User: The target is an FeS cluster biogenesis domain-containing protein from Lactobacillus: MTDLKTISINVKDEAKAIIAKHVKPGQVVLLTLDDGSNKYSTQGGTCTIGADFQLVVVDKQDPAYDIVLENNAGFEMYTSSDEMAFLTDGLVLNARNALISLSDNSGIIDGAVSVNEYHPHALTAEEMKAGKTC

The starting antibody Fv is: VH: QVQLVQSGAEVKKPGSSVKVSCKASGYTFTDYSISWVRQAPGQGLEYLGIIKTEYGATNYNEKFKGRVTITADKSTSTAYMELSSLRSEDTAVYYCARSSSGLDPEERGMSVWGQGTMVTVSS VL: DVVMTQSPLSLPVTLGQPASISCRSSQSLLEFSDDSNLYWFQQRPGQSPRRLIYEASNRTSGVPDRFSGSGSGTDFTLKISRVEAEDVGVYYCMQLEFRPPTFGQGTKLEIK

Where do they meet?

Advisor: The site centres on the target's Leu87 to Gly90 and Asp104 to Ile109 loop segments. VH covers the former and reaches Asn105, while VL lies along the latter and extends to Arg96 and Lys12. All structures and outcomes here are computed from predicted complexes assessed at the interface, rather than measured.

Numbering is sequential along each chain. Antibody residues carry VH or VL, and residues without a prefix belong to the target.

User: What does VH K52N do?

Advisor: VH Lys52, in CDR-H2, rests against Thr88 and forms a salt bridge with Asp89. With asparagine, the modelled interface improves greatly, making this the best design so far. The salt bridge goes, but VH Asn52 touches Leu87 and Thr88 and hydrogen-bonds to their backbone. A short amide probably fits this loop better than a long, charged side chain.

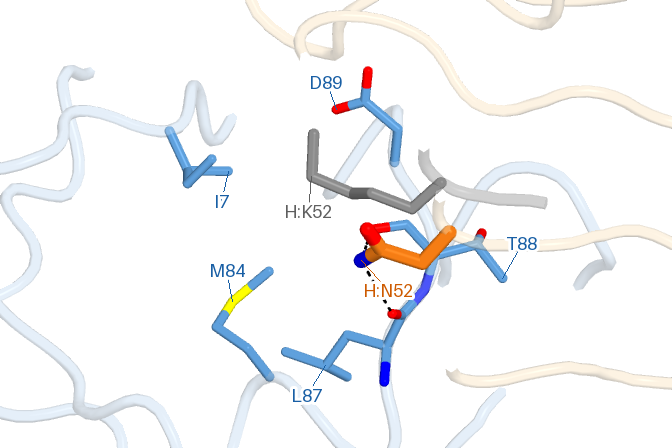
VH K52N near Leu87, Thr88 and Asp89, with the old side chain gray, the new one orange and target residues blue. Dashes in these pictures mark polar contacts in a single prediction; the description keeps to bonds found in a majority of the models.

User: What about adding VH S33D?

Advisor: VH Ser33, in CDR-H1, hydrogen-bonds to Asn105. The modelled interface improves, and this mutation is carried forward too. Aspartate keeps that bond, lies against Thr88 and Asp89, and bonds to the Asp89 backbone. The closer fit may outweigh the repulsion between neighbouring negative charges.

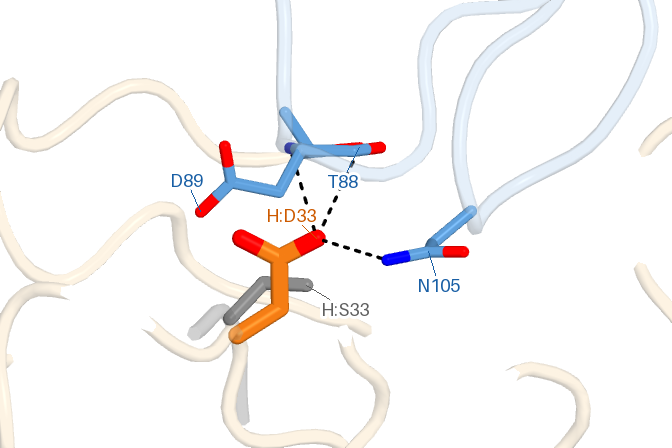
VH S33D beside Thr88, Asp89 and Asn105.

User: How does VH Y55I fare?

Advisor: VH Tyr55, in CDR-H2, lies against Lys5, Ile67 and Met84. The modelled interface deteriorates relative to the best design so far, so tyrosine stays. Isoleucine touches Lys5 and Met84 but misses Ile67, suggesting that it cannot span the patch as a ring does.

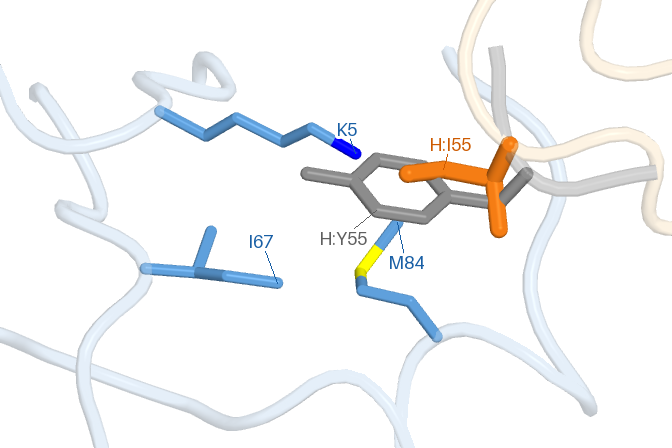
VH Y55I with Lys5, Ile67 and Met84.

User: And VH Y55F?

Advisor: This removes the hydroxyl from the tyrosine on that same patch. The modelled interface is about as good as before, and the variant is set aside. Phenylalanine retains Lys5, Ile67 and Met84 and adds Ile7, so the hydroxyl appears dispensable.

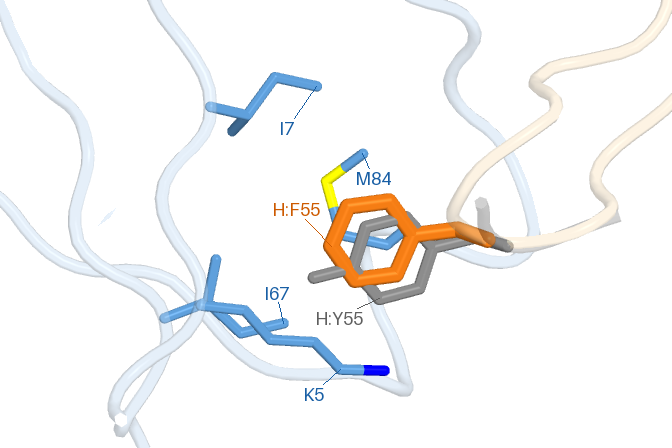
VH Y55F among Lys5, Ile7, Ile67 and Met84.

User: What happens with VL R99K?

Advisor: VL Arg99, in CDR-L3, forms a salt bridge with Asp104, hydrogen-bonds to Ser106 and touches Gly107 and Ile109. The modelled interface holds steady, and arginine remains. Lysine keeps the positive charge but only rests against Ser106 and Gly107. The contacts do not explain why losing the polar bonds costs so little.

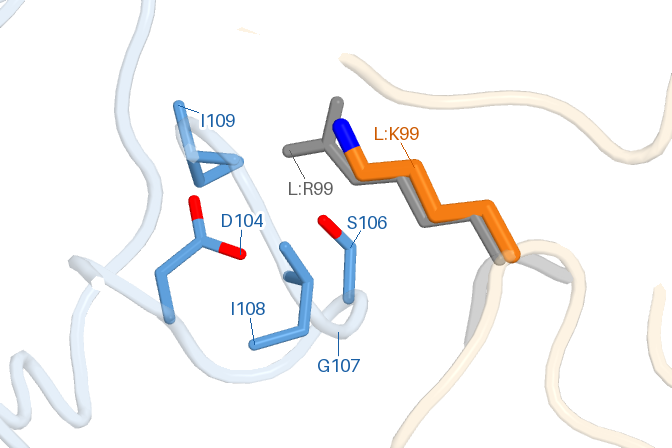
VL R99K alongside Asp104, Ser106, Gly107 and Ile109.

User: What is the effect of VH D33N?

Advisor: VH Asp33 touches Thr88 and bonds to Asn105 and the Asp89 backbone, close to that residue's negative charge. With the neutral amide, the modelled interface deteriorates, so aspartate is retained. Asparagine preserves those contacts, removes the charge conflict and adds a hydrogen bond to Thr88, which leaves the preference for aspartate unexplained.

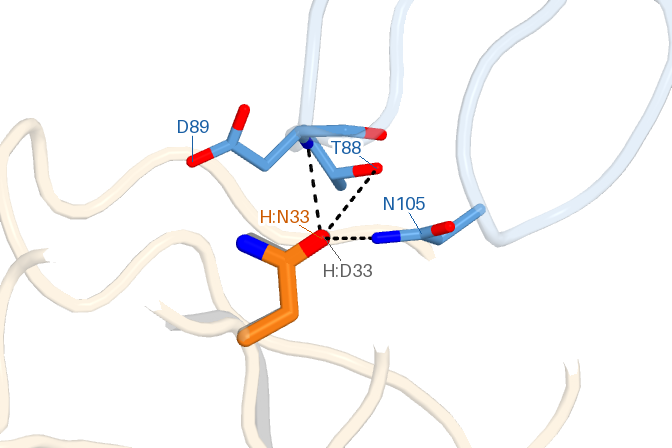
VH D33N next to Thr88, Asp89 and Asn105.

User: How about VH Y55S?

Advisor: Serine replaces the ring covering Lys5, Ile67 and Met84. The modelled interface deteriorates, and the mutation is dropped. Serine merely grazes Met84 and Leu87, and VH Asn52 loses its bond to the Leu87 backbone. Together with the isoleucine and phenylalanine variants, this suggests that the patch prefers a broad aromatic surface.

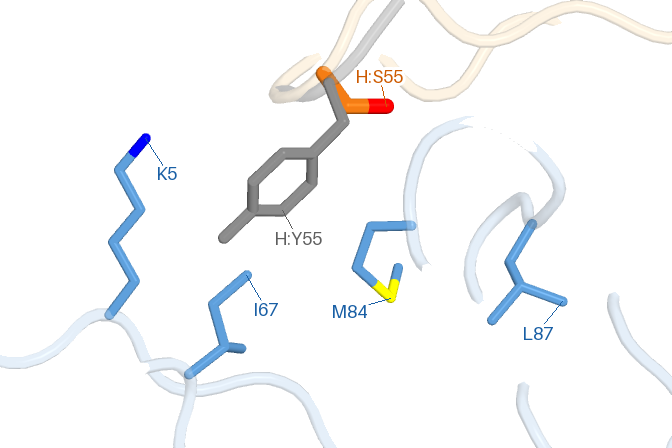
VH Y55S with Lys5, Ile67, Met84 and Leu87.

User: What does VL E97F change?

Advisor: VL Glu97, in CDR-L3, touches Ile108, and their backbones share a hydrogen bond. The modelled interface is essentially unchanged, so glutamate stays. Phenylalanine makes the same contacts, probably because backbone pairing asks little of the side chain.

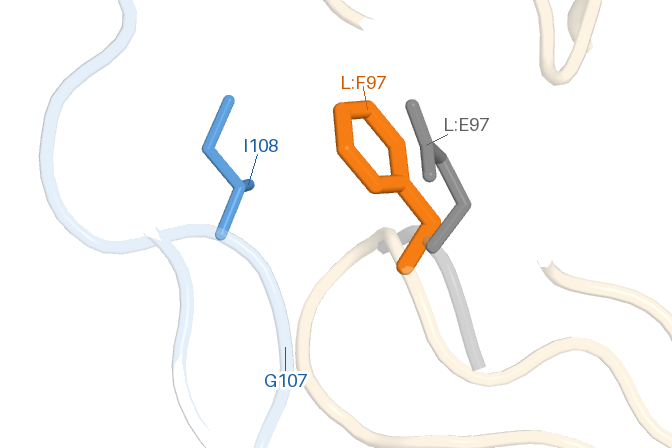
VL E97F beside Gly107 and Ile108.

User: And VL E97R?

Advisor: This reverses the charge of the glutamate paired with Ile108. The modelled interface neither improves nor deteriorates appreciably, and the variant is not kept. Arginine maintains the pairing but sits near the positive Arg96, while nearby CDR-L1 loses some contacts and gains others. Again, the backbone seems to be what counts.

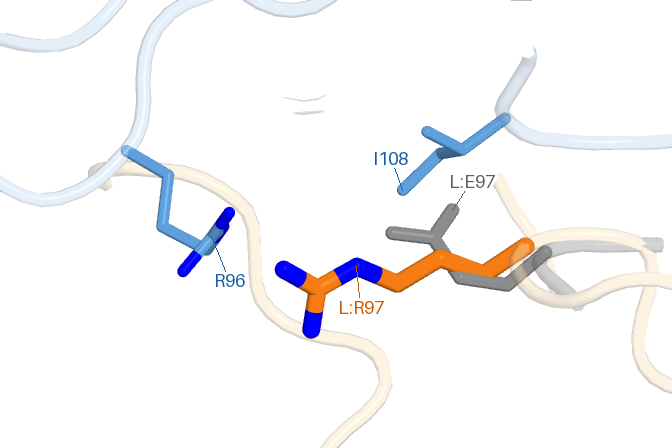
VL E97R near Arg96 and Ile108.

User: What comes of VH Y32R?

Advisor: VH Tyr32, in CDR-H1, only brushes Asp89. Little changes in the modelled interface, and tyrosine remains. Arginine hardly reaches Asp89 either, so it is probably too peripheral to benefit from the opposite charge.

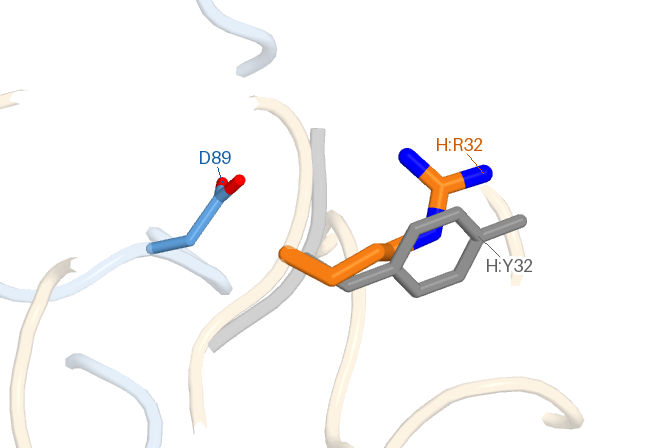
VH Y32R and the target's Asp89.

User: How does VH R108M compare?

Advisor: In the best design so far, VH Arg108 of CDR-H3 hydrogen-bonds to the Gly90 backbone. The modelled interface comes out about level, so arginine stays. Methionine only skims Gly90, Val92 and Asn105, while VH Leu103 gains contact with Glu70. The lost bond may contribute little or be offset.

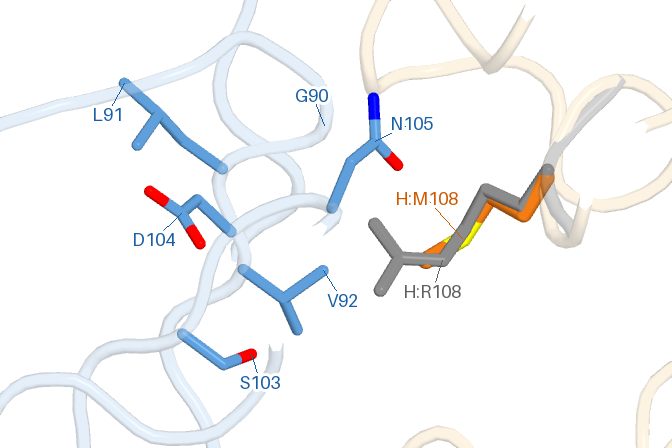
VH R108M near Gly90, Val92 and Asn105.

User: What about VL D35S?

Advisor: VL Asp35, in CDR-L1, forms a salt bridge with Lys12. The mutation leaves the modelled interface much as it is and is not adopted. Serine scarcely contacts Lys12, but VL Asp34 takes over the salt bridge, which plausibly compensates.

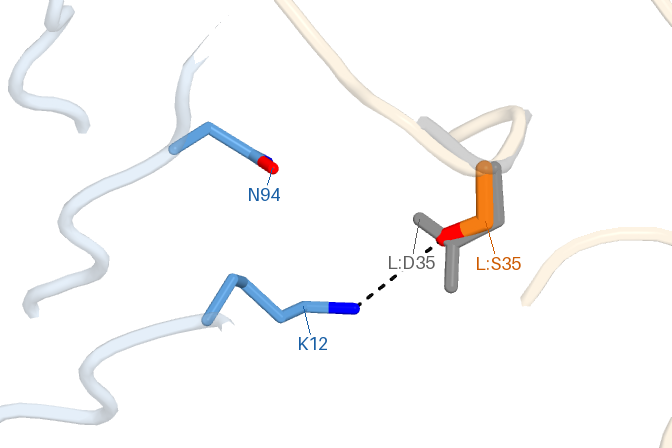
VL D35S with Lys12 and Asn94.

User: And VL S33N?

Advisor: VL Ser33, in the same loop, has a backbone hydrogen bond with Arg96. There is no clear change in the modelled interface, and serine is retained. Asparagine makes no consistent target contact, suggesting that this position contributes little.

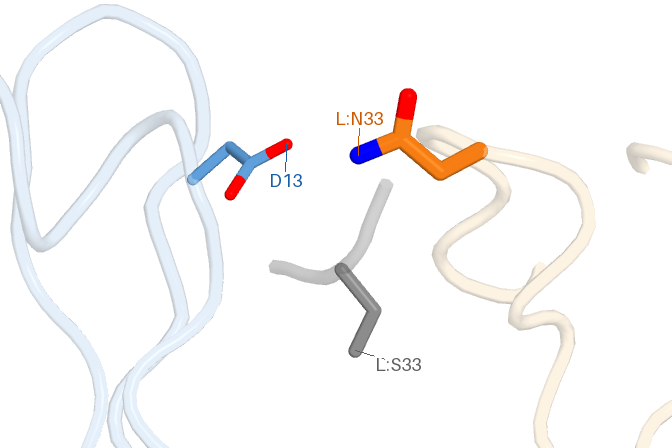
VL S33N with Asp13, the old binder superimposed on the new pose.

User: What does VL L30E do?

Advisor: VL Leu30, also in CDR-L1, bonds to Arg96 through its backbone. The modelled interface stays comparable, so leucine remains. Glutamate keeps the bond, and VL Asp34 gains a salt bridge with Arg96. A main-chain contact presumably tolerates either side chain.

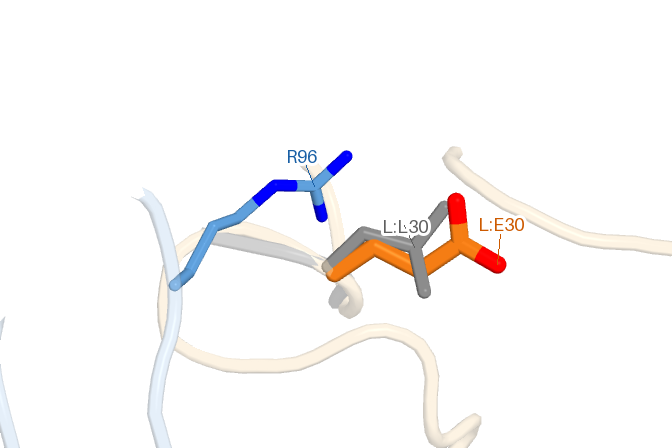
VL L30E beside Arg96.

User: What happens with VH S100G?

Advisor: VH Ser100, in CDR-H3, makes a backbone hydrogen bond to Asn105. Here the modelled interface improves, and the variant becomes the best design so far. Glycine keeps that bond and pairs its backbone with that of Gly90, while VH Arg108 regains contact with Val92 and a bond to Asn105. Glycine's small size and flexibility probably let the loop settle more closely.

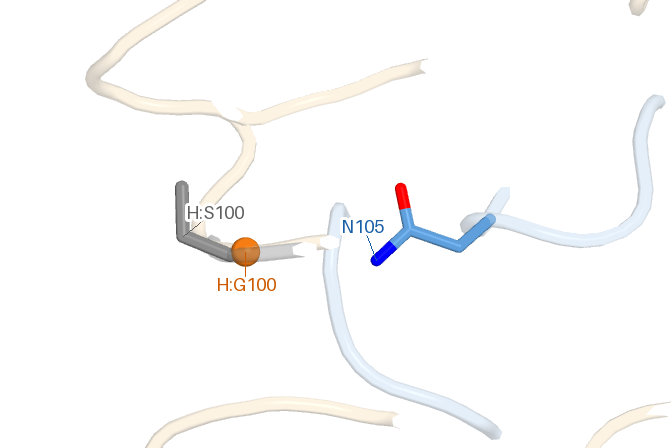
VH S100G next to Asn105.

User: How does VH N52V fare?

Advisor: VH Asn52 now touches Thr88 and hydrogen-bonds to the Leu87 backbone. The modelled interface deteriorates with valine, so asparagine stays. Valine still touches Thr88, but its side chain cannot hydrogen-bond, and VH Asp33 and VH Ile50 no longer rest against that threonine. Since lysine also lacks the Leu87 bond, that bond likely helps explain asparagine's advantage.

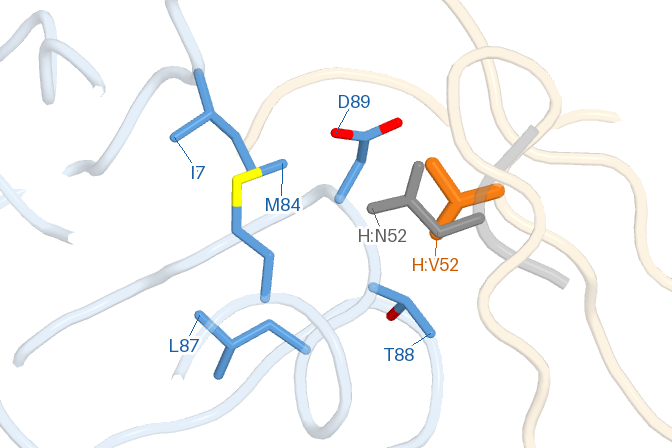
VH N52V near Leu87, Thr88 and Asp89.

User: Which design is best overall?

Advisor: The modelled interface improves greatly over the start in the design combining VH S33D, K52N and S100G, with VL unchanged: VH: QVQLVQSGAEVKKPGSSVKVSCKASGYTFTDYDISWVRQAPGQGLEYLGIINTEYGATNYNEKFKGRVTITADKSTSTAYMELSSLRSEDTAVYYCARSGSGLDPEERGMSVWGQGTMVTVSS VL: DVVMTQSPLSLPVTLGQPASISCRSSQSLLEFSDDSNLYWFQQRPGQSPRRLIYEASNRTSGVPDRFSGSGSGTDFTLKISRVEAEDVGVYYCMQLEFRPPTFGQGTKLEIK

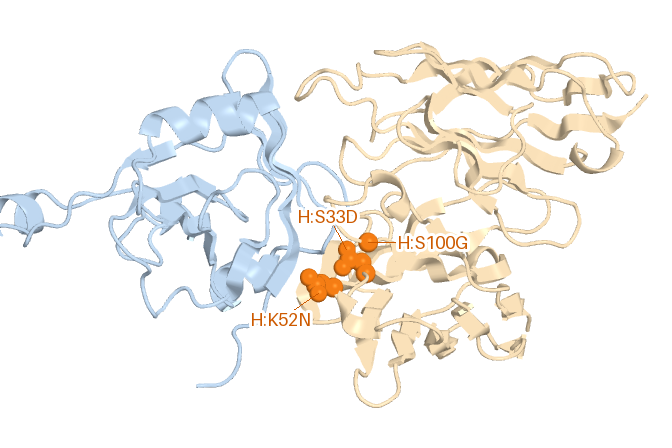
The whole final complex, with the target pale blue, the binder pale orange and the mutated side chains as orange spheres.

User: What does this target want from a binder?

Advisor: The predictions favor close hydrogen bonding to the backbone from Leu87 to Gly90, and to Asn105. That means asparagine at VH 52, aspartate at VH 33 despite the nearby Asp89, and glycine at VH 100. They also favor an aromatic ring, tyrosine or phenylalanine, at VH 55 over Lys5, Ile67 and Met84.

VH Leu103 covers Ser8 to Asn10 and VL Phe32 lies against Ser101 and Ile108, though no variant tests either. VL 30 and VL 97 bond through their backbones and tolerate the very different side chains tried.

The predictions argue against lysine or valine at VH 52, serine or asparagine at VH 33, isoleucine or serine at VH 55, and serine at VH 100. Choosing residues by charge alone is also best avoided, since fit against the target's backbone appears to matter more here than any salt bridge tested.